Mutating a nanobody against a SpoIIAA-like protein

Our target is a SpoIIAA-like protein from Thermosporothrix, with this sequence: MYSFNEEQWPIVSIHNDGETTLADMEEHIAFWERCLARQEPFGVLLTQNGEAQQSSKEVRALSNQWRLANKPRIAQYCAGMAMVTTSSKMLALYKPIAAMIARKSMGCPGQIFTSKEQARSWLMQHIERLTFLYTTRD

The nanobody starts out as: EVQLVESGGGLVQPGGSLRLSCTASGMDISSNDVGWYRQAPGNQRELAATITKTGDLKYADSVKGRFTISRDKNTVYLQMNSLKPEDTAVYYCHLEIYFWGGIELEYWGQGTQVTVSS

A model of the two together, with the target as the first chain:
């Protein structure tokens, strides 16, 4: 199940709690589509309860197909994905590879943090960098 | 990039043993789904053994009691004992990564040949 918040644009928040159904993934995709449709740089703050959960085969296929088809759009507007966890286990496991995973799956920068404040600061730096690139290309 | 490097295949007589290894370059796999699939000539690729991210072990019925899967930080192992000609196949290392934002990635090794022949 996902919760979404875009009230603090250009930083949007996605929270995952529990199992992800097909309907949950469709809502997740719809949220990404709304963000991308603004056609301006934004950053994504990600949180979840517990460890990442394995999705059903159908949910995984929907997610993967959408991400692969939209990777150029994501790379164009998503300045970064910042994951926040209080779990020392999850931090140790994923911090060394977070940037690689985000780049490979979503086409954007990625990083893991232990505080939302650090994550938001990192996201704003990347949003500003991406915004600068757009203004200098014209 | 994540790369899976397999080793330990070869030719062995029936009743023999082999130990397969698969090393994930620069990555701790202790909380990921990792395992071994195999494909014999003319057949579809099938599960041989897997360790889930929660540590649960799963084996194909045809290998239960003969194969033992294990892992350490970067490497997954398959100890294959009491090998039979029907175990002849290419064995593939398999890794699934589950990550924030609904991201799930799948990786396969290039495969290592196991041949059990009298």
């Amino acid at each position: 199940m996902y919760s979404f918040n875009e009230e603090q644009w250009p930083i949007v928040s996605i929270h995952n709690d529990g199992e992800t159904t097909l309907a949950d993934m469709e809502e997740h995709i719809a949220f990404w589509e709304r963000c991308l449709a603004r056609q301006e740089p934004f950053g994504v703050l990600l949180t979840q309860n517990g460890e990442a959960q394995q999705s059903s085969k159908e949910v995984r296929a929907l997610s993967n197909q959408w991400r692969l088809a939209n990777k150029p759009r994501i790379a164009q507007y998503c300045a970064g994905m910042a994951m926040v966890t209080t779990s020392s286990k999850m931090l140790a496991l994923y911090k060394p590879i977070a940037a690689m995973i985000a780049r490979k799956s979503m086409g954007c920068p990625g990083q893991i943090f232990t505080s939302k404040e650090q994550a938001r600061s990192w996201l704003m730096q990347h949003i500003e960098r991406l915004t600068f690139l757009y203004t200098t290309r014209d | 990039e994540v790369q899976l490097v397999e080793s330990g295949g070869g030719l062995v007589q029936p009743g023999g043993s082999l130990r397969l290894s698969c090393t994930a370059s620069g990555m701790d796999i202790s909380s990921n789904d990792v395992g071994w699939y195999r494909q014999a000539p003319g057949n579809q690729r099938e599960l041989a053994a897997t360790i889930t991210k929660t540590g649960d072990l799963k084996y194909a019925d045809s290998v239960k009691g003969r194969f033992t899967i294990s892992r350490d930080k970067n490497t997954v192992y398959l100890q294959m004992n009491s090998l039979k000609p029907e175990d002849t196949a290419v064995y593939y290392c398999h890794l699934e990564i589950y990550f924030w934002g609904g991201i799930e990635l799948e990786y396969w090794g290039q495969g290592t040949q196991v041949t059990v022949s009298s």

Nothing here rests on measured binding; every structure and every effect is a prediction.

We begin with S30K in the binder's CDR1 loop, plus G102S and L105D in CDR3. With these mutations, predicted binding goes down. Ser30 and Gly102 only graze the target in the starting design, while Leu105 rests against target Ile101. A charge beside that hydrophobic side chain may be costly, but the variant cannot be placed reliably enough to tell. The starting design remains our parent, the one we build on.

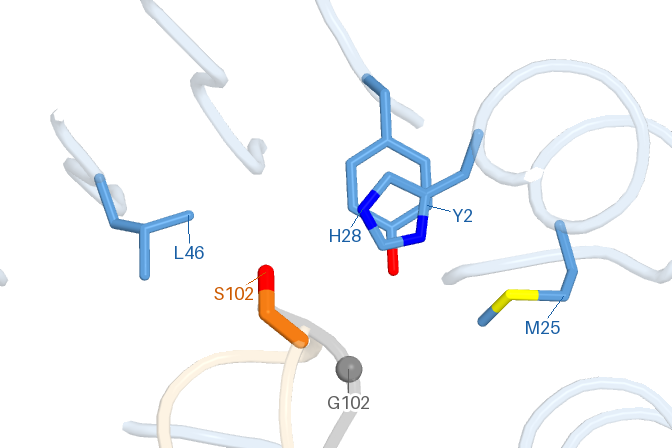
G102S near target Tyr2, Met25, His28 and Leu46, with the old side chain gray, the new one orange and target residues blue. These views use one predicted model apiece and draw its polar contacts as dashes; some don't hold up in repeat predictions, and the text doesn't count them.

Next come M27I, Y98L and E104R. Of parent and variant, the better predicted binder is the parent, by far. There, Met27 touches target Ile97, Tyr98 hydrogen-bonds to target Gln54, and Glu104 bonds to target Ser55 and forms a salt bridge with target Arg60. Reversing that charge could cause repulsion, though we have no trustworthy model of the new complex.

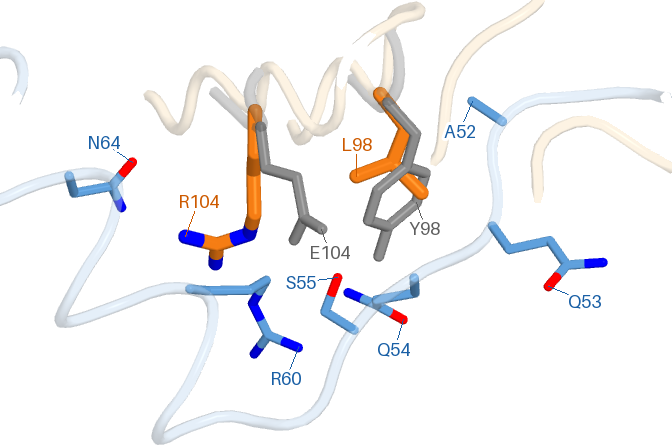
E104R and Y98L, with target Gln54, Ser55 and Arg60.

Now take Y98T, F99G and G101F, all in CDR3: likely a poorer binder than the parent, by prediction. We remove the Phe99 ring from among target Met83, Tyr94, Ala98 and Ile101, and add one where Gly101 hardly meets the target. The variant's placement is uncertain, so we cannot assign blame, and we keep the parent.

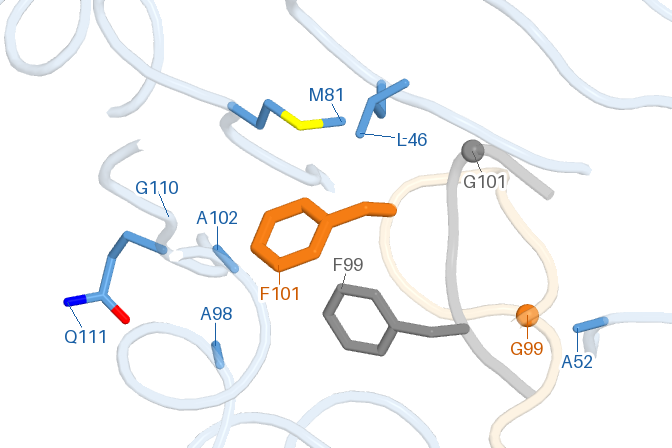
G101F and F99G, with target Leu46, Met81, Ala98 and Ala102.

We then combine Y98T, W100I and E104P. The predicted consequence is strengthened binding, and this becomes the parent. Thr98 trades target Gln54 for Ala52, keeping its backbone bond to target Tyr94. Ile100 stays against target Thr47, Gln48, Met83 and Thr85, as the tryptophan does. Pro104 gives up the salt bridge and lies against target Met25, Arg60 and Ser63.

The whole nanobody shifts, losing contacts from its Ile103, Leu105 and Tyr107, while its framework Glu1 gains salt bridges to target Arg67 and Lys71. Proline may stiffen the loop in a helpful shape, but no mutation can take the credit alone.

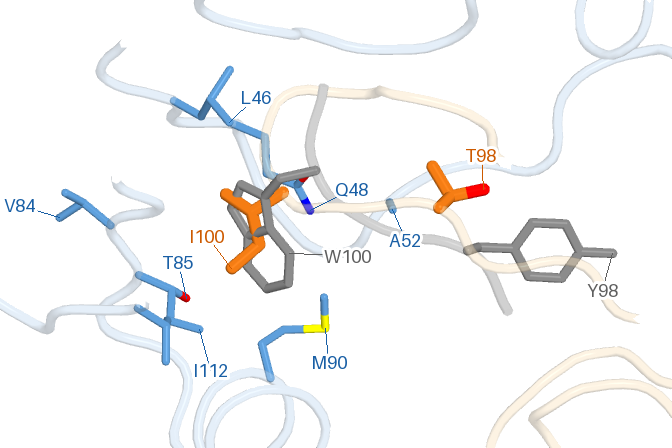
W100I and Y98T, with target Gln48, Ala52, Thr85 and Ile112.

To that parent we add N32F, E96Q and G101F. This variant probably binds better, the prediction says, and we carry it forward. Where Asn32 only brushes target Leu93, Phe32 covers target Leu93, Tyr94 and Ile97. Gln96 stays against target Arg60 without the glutamate's salt bridge. Gly101 offers a backbone bond to target Gln48, whereas Phe101 settles among target Leu46, Met81, Met83, Ala98, Ala102 and Gly110. Burying more hydrophobic surface plausibly explains the gain.

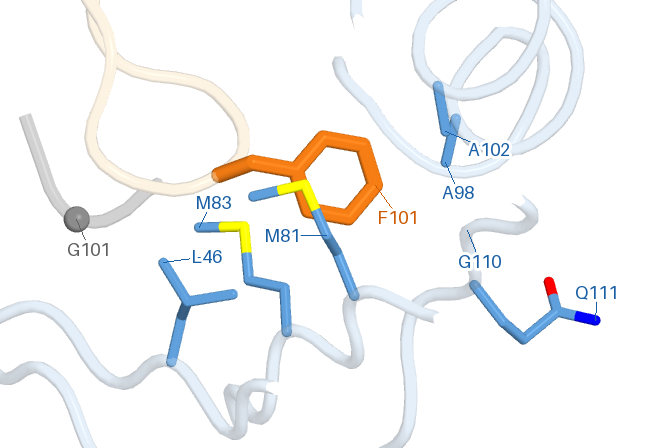
G101F among target Leu46, Met81, Met83 and Ala102, with the old binder laid onto the new pose.

Our next pair is I100L and G102S. In our computational screen, they are predicted to strengthen binding, and both are kept. Ile100 by now touches target Tyr94 and Ala98; leucine, branching farther from the backbone, reaches target Tyr94, Ile97 and Ile101. Ser102 retains the glycine's backbone bond to target Tyr2. A closer hydrophobic fit is one reading, though serine may also steady the loop.

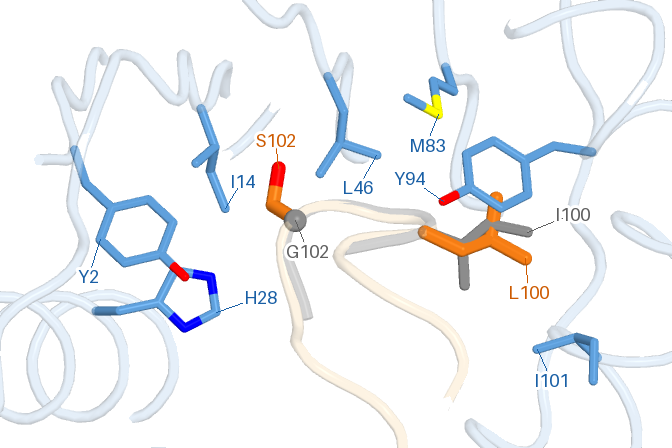
I100L and G102S, with target Tyr2, Tyr94 and Ile101.

Consider F32G, F99T and S102Y. What happens to predicted binding is that it drops sharply, so the parent stays. Gly32 leaves the patch around target Leu93, and Thr99 meets target Tyr94 in place of Asn16, Thr20, Ala52 and Ser55. Tyr102 pushes in among target Tyr2, Ile14, Asn16, His28, Leu46 and Met83, yet binder Glu1 loses its salt bridges to target Arg67 and Lys71. Perhaps the bulky ring gains local contacts at the expense of the wider fit.

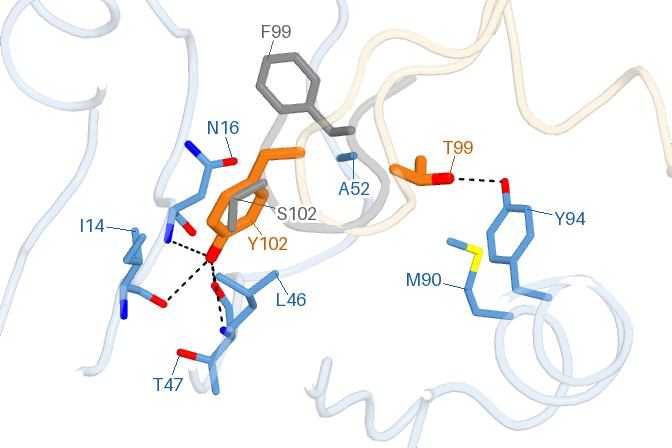
S102Y and F99T, with target Ile14, Asn16, Leu46 and Tyr94.

Now we try M27I with F101R. Between parent and variant, the prediction strongly favors the parent. Its Met27 touches target Ile97 and Met100, and its Phe101 occupies the pocket by target Met81 and Met83. Burying arginine's charge there should be expensive. That remains an inference, since the variant has no dependable placement and M27I is never tested alone.

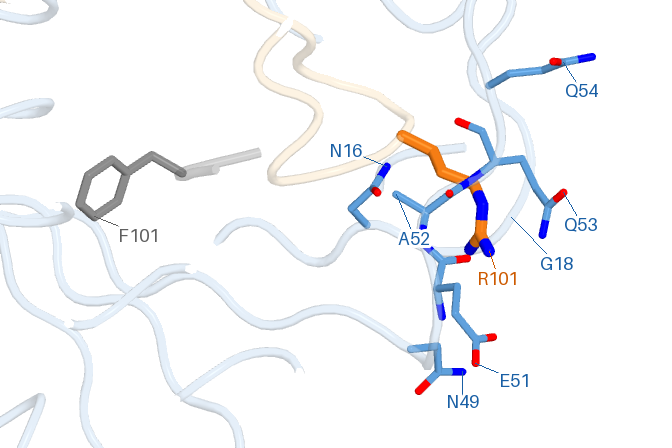
F101R near target Asn16, Glu51 and Gln53, with the variant laid onto the earlier design's pose.

F32G, F99Y and I103M in the binder: predicted to be on par with the parent, which we retain. Gly32 again gives up its hydrophobic patch. Tyr99 hydrogen-bonds to target Thr20, which phenylalanine merely touches, and Met103 keeps isoleucine's contact with target Met106 while reaching target His28, Trp32 and Trp66. Either these gains offset the loss, or the binder's Phe32 matters less than its contacts suggest.

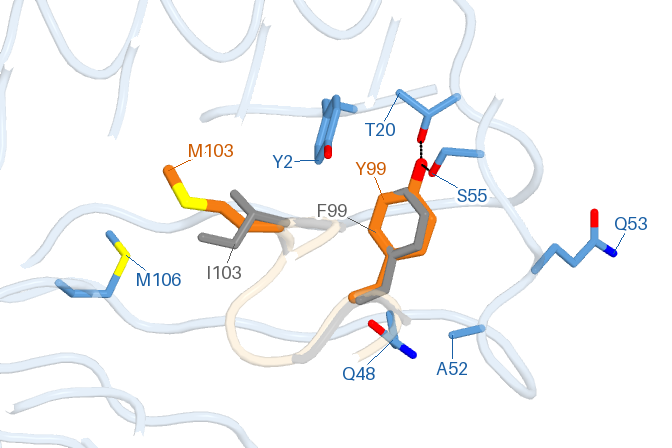
F99Y and I103M, with target Thr20, Ala52, Gln53 and Met106.

We turn to Q96E, S102G and P104D. The computed consequence is greatly weakened binding, and we set them aside. Glu96 and Asp104 each form a salt bridge with target Arg60, but the proline's contacts with target Met25 and Ser63 are gone. The backbone at binder position 102 switches from target Tyr2 to Ser63, the nanobody shifts, and its Glu1 leaves target Arg67, Leu68 and Lys71 for Lys104. New charge pairs apparently cannot repay that rearrangement.

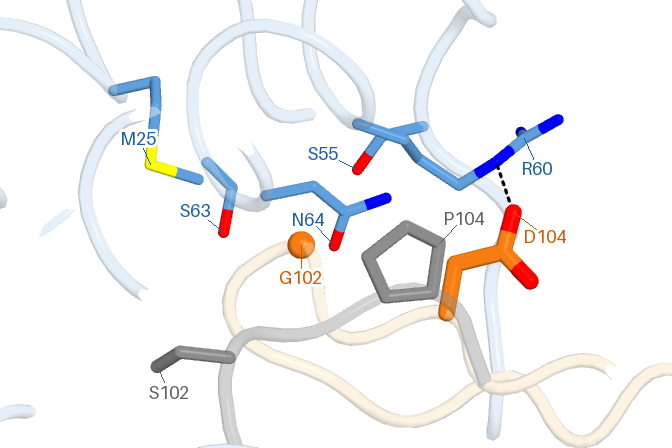
P104D and S102G near target Met25, Arg60 and Ser63, with the old binder laid onto the new pose.

F32N, Q96E and S102G each restore a starting residue. This variant is expected to bind much worse, so the parent stands. Asn32 replaces the ring's hydrophobic contacts with a hydrogen bond to target Tyr94. Glu96 turns a hydrogen bond with target Arg60 into a salt bridge, and Gly102 still bonds to target Tyr2. Binder Glu1 again leaves target Arg67 and Lys71. Because the previous variant shares Q96E and S102G, suspicion falls on that pair.

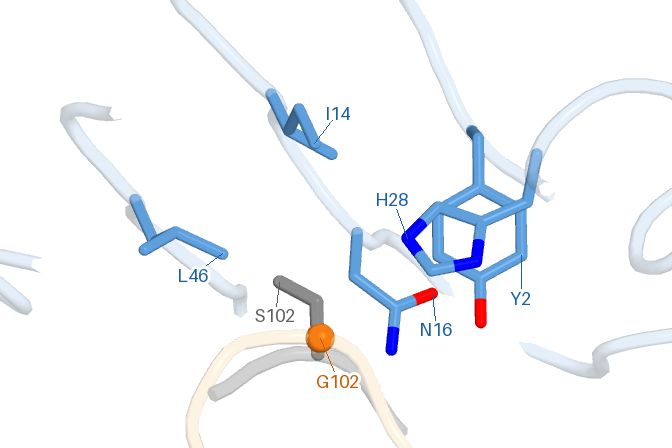
S102G, with target Tyr2, Ile14, Asn16 and His28.

Next we make I97F, L100R and I103N. Our screen predicts that they weaken binding severely, and none is kept. In the parent, binder Ile97 and Leu100 both lean on target Ile101, and binder Ile103 on target Met106. Charged and polar replacements seem ill suited to those greasy surfaces, although no convincing complex emerges to confirm it.

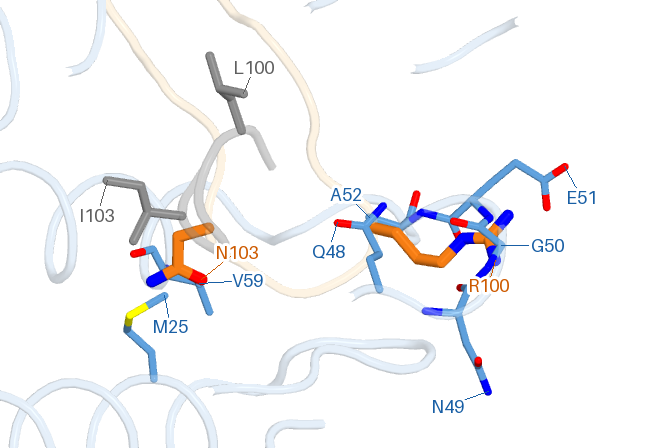
L100R and I103N near target Met25, Gln48 and Glu51, with the variant laid onto the earlier design's pose.

Now come I29V, F99G and E106D. With these, predicted binding goes up, and we have a new parent. Neither residue at binder position 29 holds a lasting contact. Gly99 sheds the ring's contacts and makes a backbone bond to target Tyr94. The shorter Asp106 keeps the salt bridge to target Arg60 and now hydrogen-bonds to target Asn64, while binder Ser102 gains a bond to the backbone of target Thr47. The loop may simply sit better.

Notice that this parent contains Y98T, F99G and G101F, the very combination predicted to weaken the starting design. A mutation's effect depends on the sequence around it.

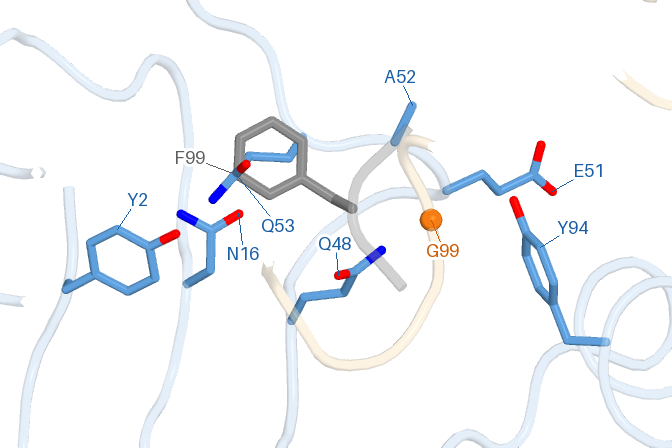
F99G, with target Asn16, Ala52, Gln53 and Tyr94.

We follow with S31G, D33N and I103L. Of parent and variant, neither is predicted to bind better, so the parent stays. Gly31 loosens serine's contact with target Leu93, binder position 33 has no steady partner either way, and Leu103 meets target Met106 just as isoleucine does.

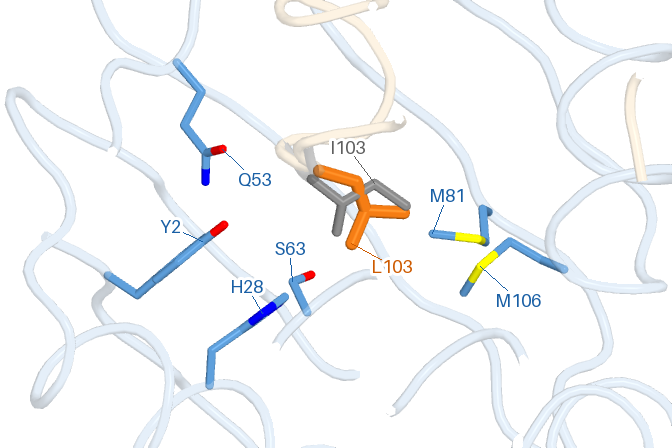
I103L, with target Tyr2, His28 and Met106.

Then S30T and the CDR2 mutation T54G, again with I103L: likely level with the parent in predicted binding, and not adopted. Binder positions 30 and 54 make no lasting contact before or after, and Leu103 keeps target Met106. That spot appears to accept similar hydrophobic side chains.

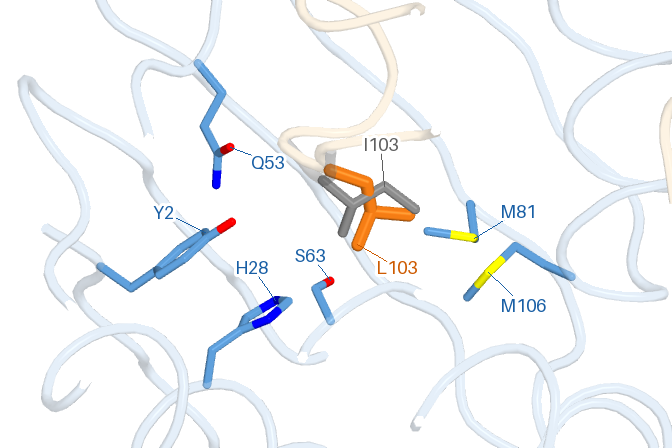
I103L, with target Ser63, Met81 and Met106.

Take S31F, F101I and S102N. The modelled consequence is much weaker binding. Phe31 touches target Pro96 and Ile97 instead of Leu93. Binder Ile101 abandons the phenylalanine's pocket for target Met106. Asn102 keeps the backbone bond to target Tyr2 but lacks serine's bonds to target Thr47, Gln48 and Gln53. The vacated pocket and the lost hydrogen bonds are both plausible causes.

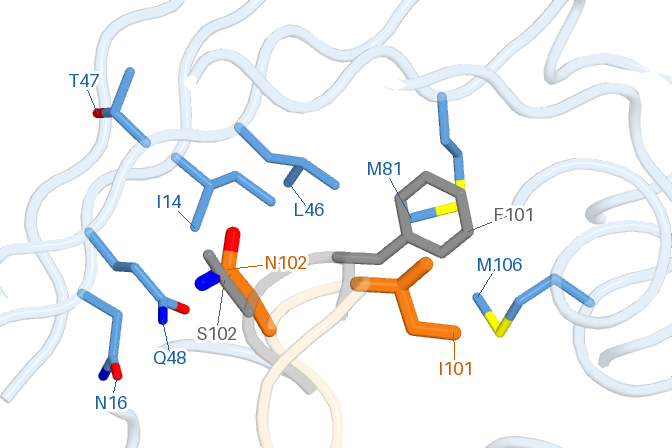
S102N and F101I, with target Thr47, Gln48, Met81 and Met106.

Our best design is therefore the parent made by I29V, F99G and E106D, which also carries N32F, E96Q, Y98T, W100L, G101F, G102S and E104P. It is predicted to bind far better than the start, with a confidently modelled interface. Its sequence is: EVQLVESGGGLVQPGGSLRLSCTASGMDVSSFDVGWYRQAPGNQRELAATITKTGDLKYADSVKGRFTISRDKNTVYLQMNSLKPEDTAVYYCHLQITGLFSIPLDYWGQGTQVTVSS

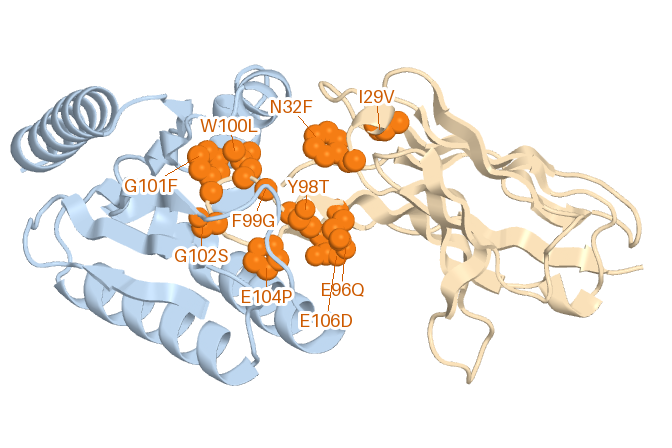
The whole final complex, target pale blue and binder pale orange, with side chains that differ from the start as orange spheres.

So what does this target want? The predictions favor an interface carried by CDR3, with Phe101 in the hydrophobic pocket around target Met81 and Met83, Leu100 against target Tyr94 and Ile101, and isoleucine, leucine or perhaps methionine at binder position 103 against target Met106. Around that core they favor compact binder residues: Thr98, Gly99, a hydrogen-bonding Ser102 and Pro104.

Near target Arg60, they favor a neutral Gln96 and an acidic Asp106 on the binder. At the edges, binder Glu1 pairs with target Arg67 and Lys71, and binder Phe32 covers target Leu93 and Tyr94, though that ring may be dispensable.

The predictions argue against arginine at binder positions 100 and 101, tyrosine or asparagine at 102, and adding salt bridges to target Arg60 at the cost of the overall fit. Since every mutation comes with others, these preferences are best supported in combination.